Nanobody design against an acyl-CoA N-acyltransferase

The target was an acyl-CoA N-acyltransferase, or possibly one domain of it, with this sequence: MSNKSDPLNIRYRKANINDLPLIVTFLLEDELGKTRENKQSVLDQRYVDAFYKIDIDPNQYLMIVENDDEIIGTCHLTIMPSLTFTGQTRMQIEAVRVSEQFRGQKIGEWMMSAAINYGKSKGASIIQLTTNKKRLRAKKFYEKLGFEASHEGMKLYLEKKQ

The site combined a stretch near the target's N-terminus with a later helix and the loop leading into it.

The starting binder was this nanobody: QVQLQESGGGLVQAGGSLRLSCAASGNGLDDYTFGWYRQAPGKEREFVAGILTSGTLYADSVKGRFTISRDNAKNTVYLQMNSLKPEDTAVYYCAAKNFDDSEKYWGQGTQVTVSS

Computed backbone of the complex, before any changes:
């Protein structure tokens, strides 16, 4: 069944441990800036440990987007209760990845709409994300969806990787 | 829960046009994707057109001839069918699906018959 036969079969679900190798593949491809066949064949235990920390946390949701049985995208959602705005809840979106064969904007837009829908169902009224300043197409994509680049992202790295 | 009611089917000559309507009711309709499917006698139901939050999609057999659209104020989805052919004869069904649902909601269907 091709992904063009029935686009209403696109759905999201929560990731399980069996999805983790593919999720890591999506992450590695983006970090390297292109698709590489040198994907690690051994799943680093640190990914497994992180997955279970995410999985047990009721405020975290690792989303898988499928077309029929084919995984076509992923993102990581974090619900953040807050005192600001008179106790409004926020949701952070991270690690947005879409399969390269499914060309970005339609599937990316669907996944972002699904993420927003998920956040609303958890009581979020503010959706937030950060994107690398060098990713101009990603910035335009999020702005098209209604995100506003109104704040500075600040990172402090406390520990260097070896 | 979503309820769907199709209308606008009928008999039309080849080369003609017809517009189907799908009235939707229920909660949270803004978050639903909608689509049109059809089933000809003795054949399986097939996708025709869909309107997602991200845009529209069409089966190759109808591309350029059919247009799906949505009027959010009326909660109604339309299928404009132009340049109709005898092979377009079928019962047309409206369907709706939420982002995390595994199943679709279906209407009762409306008959379209294209005579040569």
């Amino acid at each position: 069944m091709s992904n063009k036969s029935d686009p209403l079969n696109i759905r999201y679900r929560k990731a399980n441990i069996n999805d983790l190798p593919l999720i890591v593949t999506f992450l590695l491809e983006d970090e390297l800036g292109k698709t590489r066949e040198n994907k690690q064949s051994v799943l680093d235990q640190r990914y497994v440990d992180a997955f279970y920390k995410i999985d047990i946390d009721p405020n975290q949701y690792l989303m898988i987007v499928e077309n029929d049985d084919e995984i076509i995208g992923t993102c990581h959602l974090t619900i953040m209760p807050s005192l600001t705005f008179t106790g409004q809840t926020r949701m952070q979106i991270e690690a947005v990845r879409v399969s390269e064969q499914f060309r970005g904007q339609k599937i990316g837009e669907w996944m972002m709409s699904a993420a927003i829908n998920y956040g609303k169902s958890k009581g979020a009224s503010i959706i937030q994300l950060t994107t690398n300043k060098k990713r101009l197409r990603a910035k335009k994509f999020y702005e098209k969806l209604g995100f506003e680049a109104s704040h500075e992202g600040m990172k402090l790295y406390l520990e260097k990787k070896q | 829960q979503v309820q769907l009611q199709e209308s606008g089917g009928g008999l039309v000559q080849a080369g003609g046009s017809l517009r189907l309507s799908c009235a939707a009711s229920g909660n949270g309709l803004d978050d639903y994707t909608f689509g049109w499917y059809r089933q000809a006698p003795g054949k399986e139901r097939e996708f025709v057109a869909g309107i997602l939050t991200s845009g529209t999609l069409y089966a190759d057999s109808v591309k350029g001839r059919f247009t799906i659209s949505r009027d959010n104020a009326k909660n109604t989805v339309y299928l404009q069918m132009n340049s109709l052919k005898p092979e377009d004869t079928a019962v047309y069904y409206c369907a709706a699906k939420n982002f995390d649902d595994s199943e679709k909601y279906w209407g009762q269907g409306t008959q379209v018959t294209v005579s040569s």

Residues are numbered sequentially along each chain, not by an antibody scheme. All structures and shifts in binding came from computation, not experiment.

1. For the binder carrying K104->D, predicted association was disfavored relative to the starting design, the first incumbent. In CDR3, K104 had formed a salt bridge with target D6, lain against L8 and hydrogen-bonded to N9. The variant could not be placed reliably, but an acid facing target D6 would plausibly be repelled.

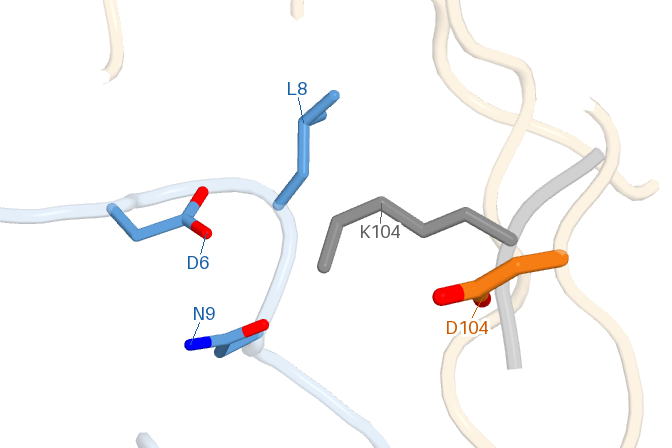
K104->D overlaid on the earlier pose, with the old side chain gray, the new one orange, and target D6, L8 and N9 blue. Dashes in these pictures mark polar contacts in a single prediction; the text follows the consensus of the predictions, so the two can differ.

2. With T53->D included, the binder was expected to underperform the incumbent. T53, in CDR2, had hydrogen-bonded to target S113. No dependable pose emerged, so the cost of partly burying a charge there was only a possible explanation.

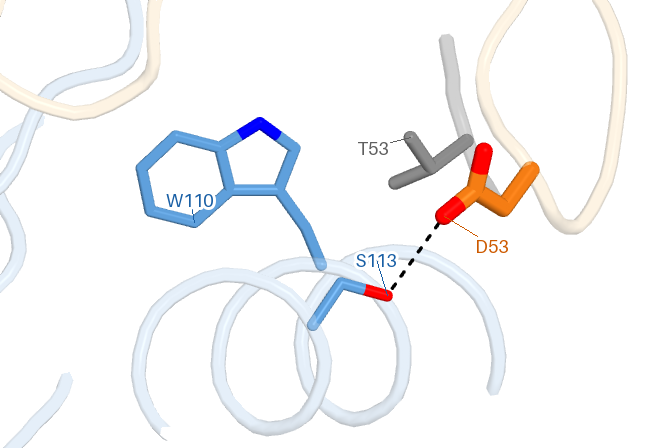
T53->D with target W110 and S113.

3. For the D101->S variant, predicted affinity stayed about level, and the edit was not kept. D101, in CDR3, had only grazed target R11, suggesting little to lose, although the variant's own placement was uncertain.

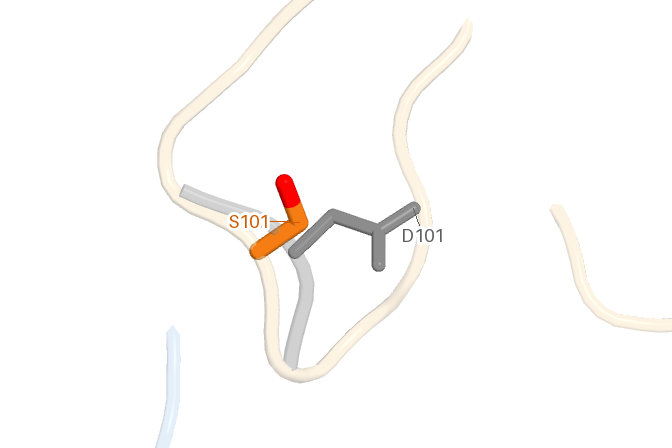
D101->S, with no target residue near enough to draw.

4. The modelled complex bearing T33->V was likely tighter than the incumbent's. In CDR1, threonine had rested against target L8, while valine reached both P7 and L8. Trading a hydroxyl for a methyl probably suited these nonpolar neighbors. Hydrogen bonding to target S113 also passed from binder T53 to S54. The edit was carried forward.

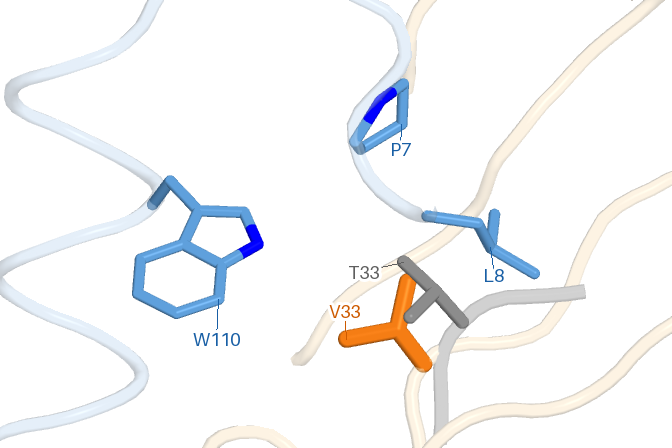
T33->V with target P7, L8 and W110.

5. L52->F appeared to boost predicted binding greatly. The CDR2 leucine had met only target W110, whereas phenylalanine spanned P7, E109 and W110. The broader aromatic side chain presumably filled the space beside the tryptophan better. A salt bridge from binder D31 to target K120, seen in the starting design, also reappeared. This variant became the incumbent.

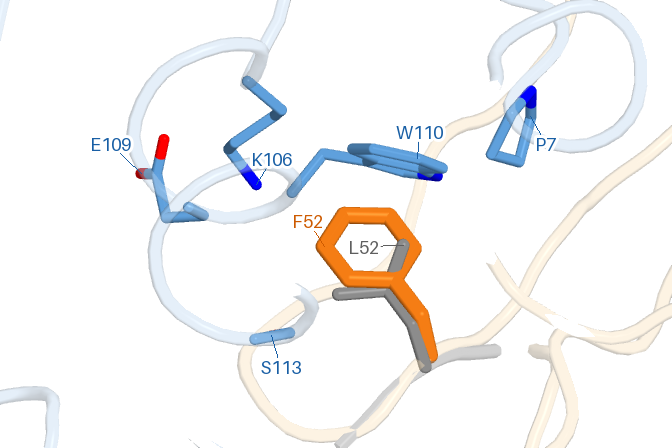
L52->F with target P7, E109, W110 and their neighbors.

6. Together, T53->V + L57->Y + F99->P increased the binder's computed affinity. In CDR2, V53 stayed against target S113. Y57 kept the leucine's contacts with target P7 and K106, lost S5, and added packing against W110 and a hydrogen bond to its backbone. In CDR3, P99 retained the backbone hydrogen bond with target Y12 and contact with Y12 and W110, but gave up S113, A114 and N117. Binder F52 shifted from target P7 and E109 to S113 and A114, and the binder's D31 salt bridge was lost. Tyrosine's added contacts or a loop stiffened by proline may have helped, but no edit was tested alone. All three were carried forward.

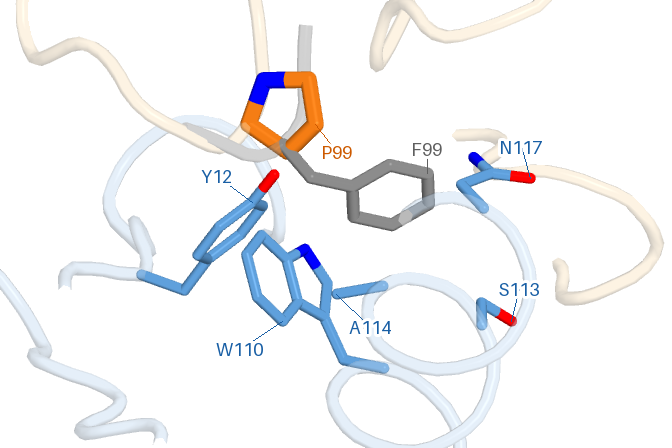
F99->P with target Y12, W110, S113, A114 and N117.

7. For the binder carrying D101->S, now on the updated background, predicted association was on par with the incumbent. Serine, like aspartate, merely brushed target R11, so this CDR3 charge seemed to contribute little. D101 stayed.

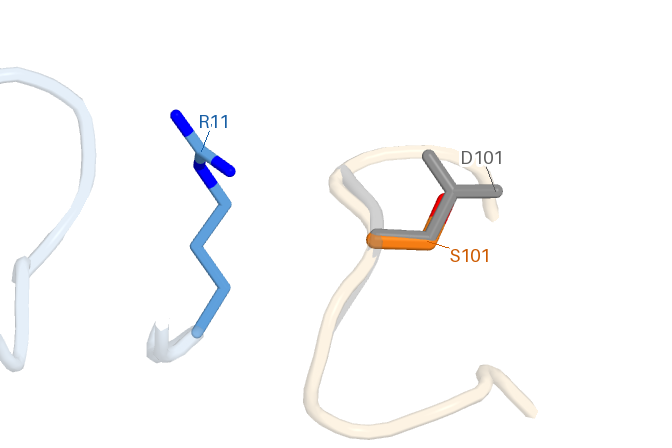
D101->S with target R11.

8. With G50->K + F52->W + S54->L included, the binder was expected to underperform the incumbent by a wide margin. In CDR2, F52 had sat against target W110, S113 and A114, while G50 and S54 had scarcely reached target P7 and E109, respectively. Every replacement was larger, making crowding plausible, but no trustworthy pose resulted and no single edit could be blamed.

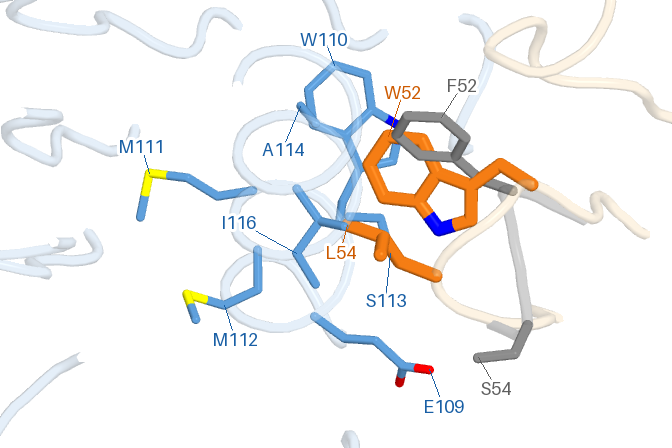
F52->W + S54->L overlaid on the earlier pose, near target E109, W110, S113 and A114.

9. For the F34->N variant, computed affinity stayed roughly level. Both residues at this CDR1 position made only marginal contact with target L8. This side chain usually points into a nanobody's core, so the result said little about folding stability. F34 was retained.

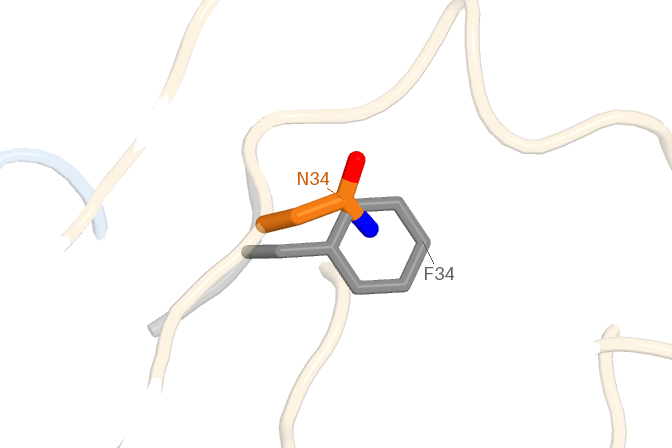
F34->N, with no target residue close enough to show.

10. The modelled complex bearing F52->L + G55->L + K97->Q was likely far looser than the incumbent's. In CDR2, the edits removed the ring lying against target W110, S113 and A114 and enlarged a glycine near E109. In CDR3, K97 had lain along target L8 and hydrogen-bonded to the I10 backbone. The new contacts could not be established. Variant 5 suggested that reverting to leucine was costly, but the other edits could have contributed.

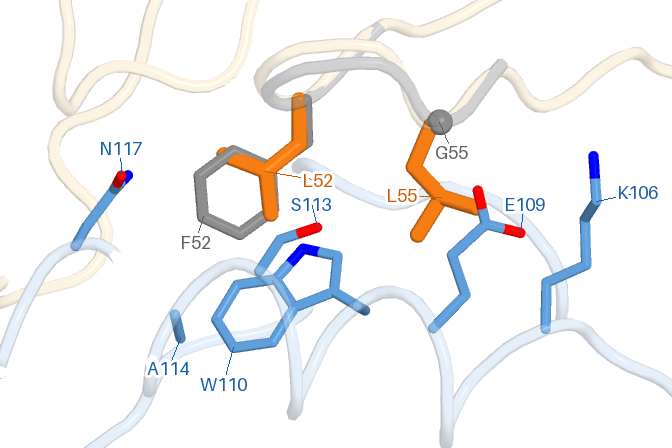
F52->L + G55->L overlaid on the earlier pose, near target E109, W110, S113 and A114.

11. G50->E + G55->S + Y57->M, all in CDR2, appeared to compromise predicted binding severely. The glycines had hardly contacted the target, whereas Y57 had engaged target P7, K106 and W110. Methionine lacks tyrosine's ring and hydrogen-bonding hydroxyl, and glutamate may have fitted poorly near target P7. Without a reliable pose, both explanations remained inferences.

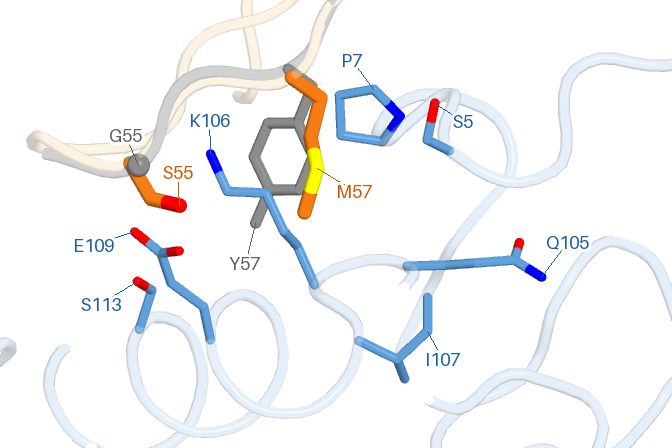
Y57->M + G55->S overlaid on the earlier pose, near target P7, K106 and E109.

12. K104->Q sharply decreased the binder's predicted affinity. In the incumbent, this CDR3 lysine lay against target L8 and hydrogen-bonded to N9, though it no longer bridged to D6. Glutamine instead bonded to the L8 backbone, and a new hydrogen bond from binder S102 to target R11 evidently did not compensate. Taken with variant 1, this suggested that lysine's reach, positive charge or both mattered.

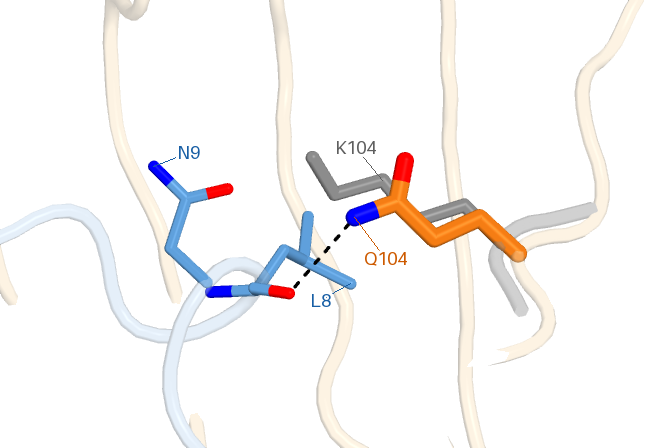
K104->Q with target L8 and N9.

13. For the binder carrying G35->Y, predicted association was strongly disfavored relative to the incumbent. This CDR1 glycine had only skimmed target L8, and the variant found no convincing placement. The absence of a side chain probably left room for that leucine, which a tyrosine ring would have obstructed.

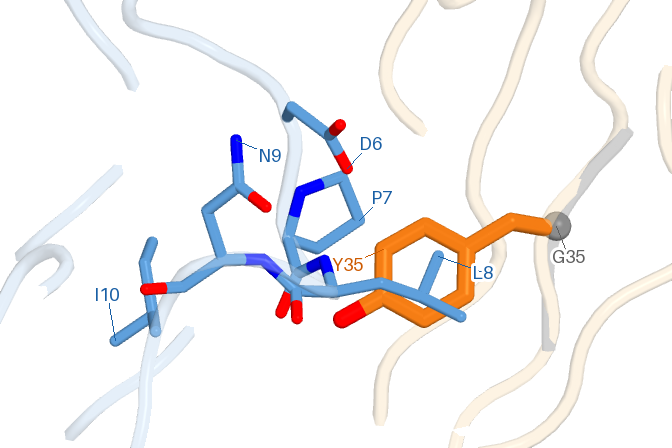
G35->Y overlaid on the earlier pose, with target D6 through I10.

14. With G55->L included, the binder was expected to track the incumbent closely. The CDR2 leucine settled against target E109, which glycine had hardly reached, but binder V53 lost its contact with target S113. These effects may have cancelled, and the edit was not kept. Its neutrality pointed to the other edits as the likelier trouble in variant 10.

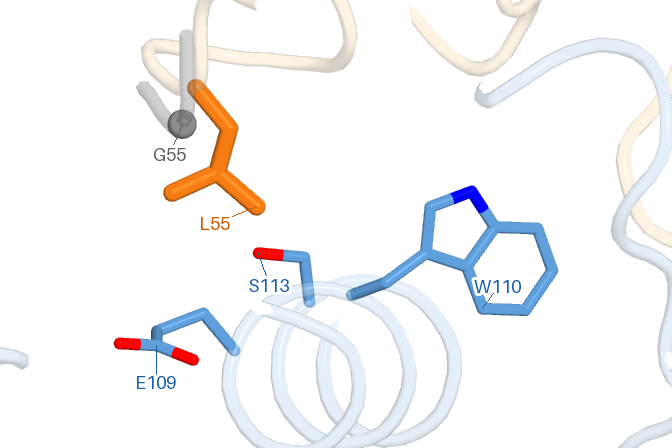
G55->L with target E109, W110 and S113.

15. For the F52->I + V53->A + T56->R variant, predicted affinity fell steeply. In CDR2, I52 kept target W110 and S113 but lost A114, and A53 largely withdrew from S113. R56 preserved threonine's backbone hydrogen bond to target K106. Thinner packing on the helix was a plausible cause, though placing arginine near a target lysine could also have hurt.

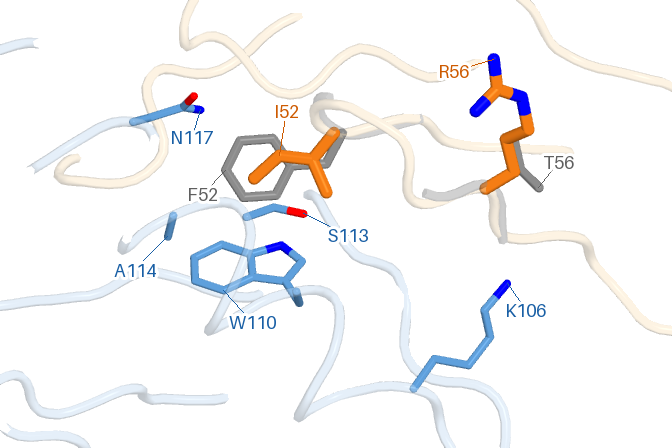
F52->I + T56->R with target K106, W110, S113 and A114.

The best design overall was variant 6, carrying T33->V + L52->F + T53->V + L57->Y + F99->P and predicted to bind far better than the start. Its sequence was: QVQLQESGGGLVQAGGSLRLSCAASGNGLDDYVFGWYRQAPGKEREFVAGIFVSGTYYADSVKGRFTISRDNAKNTVYLQMNSLKPEDTAVYYCAAKNPDDSEKYWGQGTQVTVSS

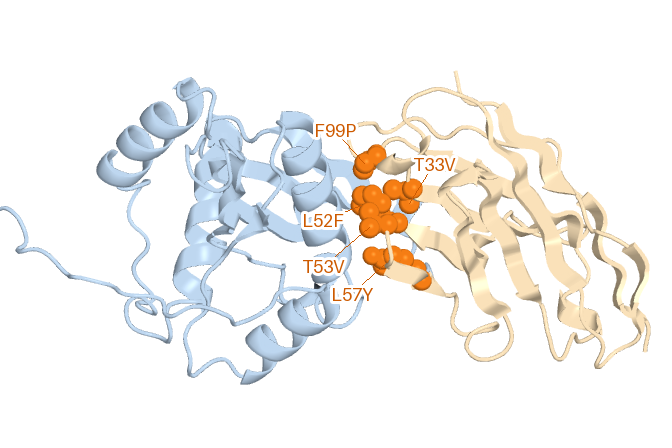
The final complex, with the target pale blue, the binder pale orange, and side chains that differ from the start as orange spheres.

The predictions favored a binder that covered target P7, L8 and W110 with nonpolar and aromatic side chains. The clearest single-edit support was for valine at binder position 33 and phenylalanine at 52. Binder V53, Y57 and P99 were favored as a set, with Y57 and P99 hydrogen-bonding to the target backbone. Framework Y37 and F47 covered target D6 through L8, while binder T56, K97 and D100 met target K106, I10 and Y12, respectively, though none of these five was tested alone.

The predictions also favored keeping lysine at binder position 104 and leaving space at 35. They disfavored aspartate at 53, aspartate or glutamine at 104, and the combinations that replaced F52 or Y57, including those that put a large charged residue at 50. The single edits at binder positions 34, 55 and 101 were tolerated but brought no predicted gain.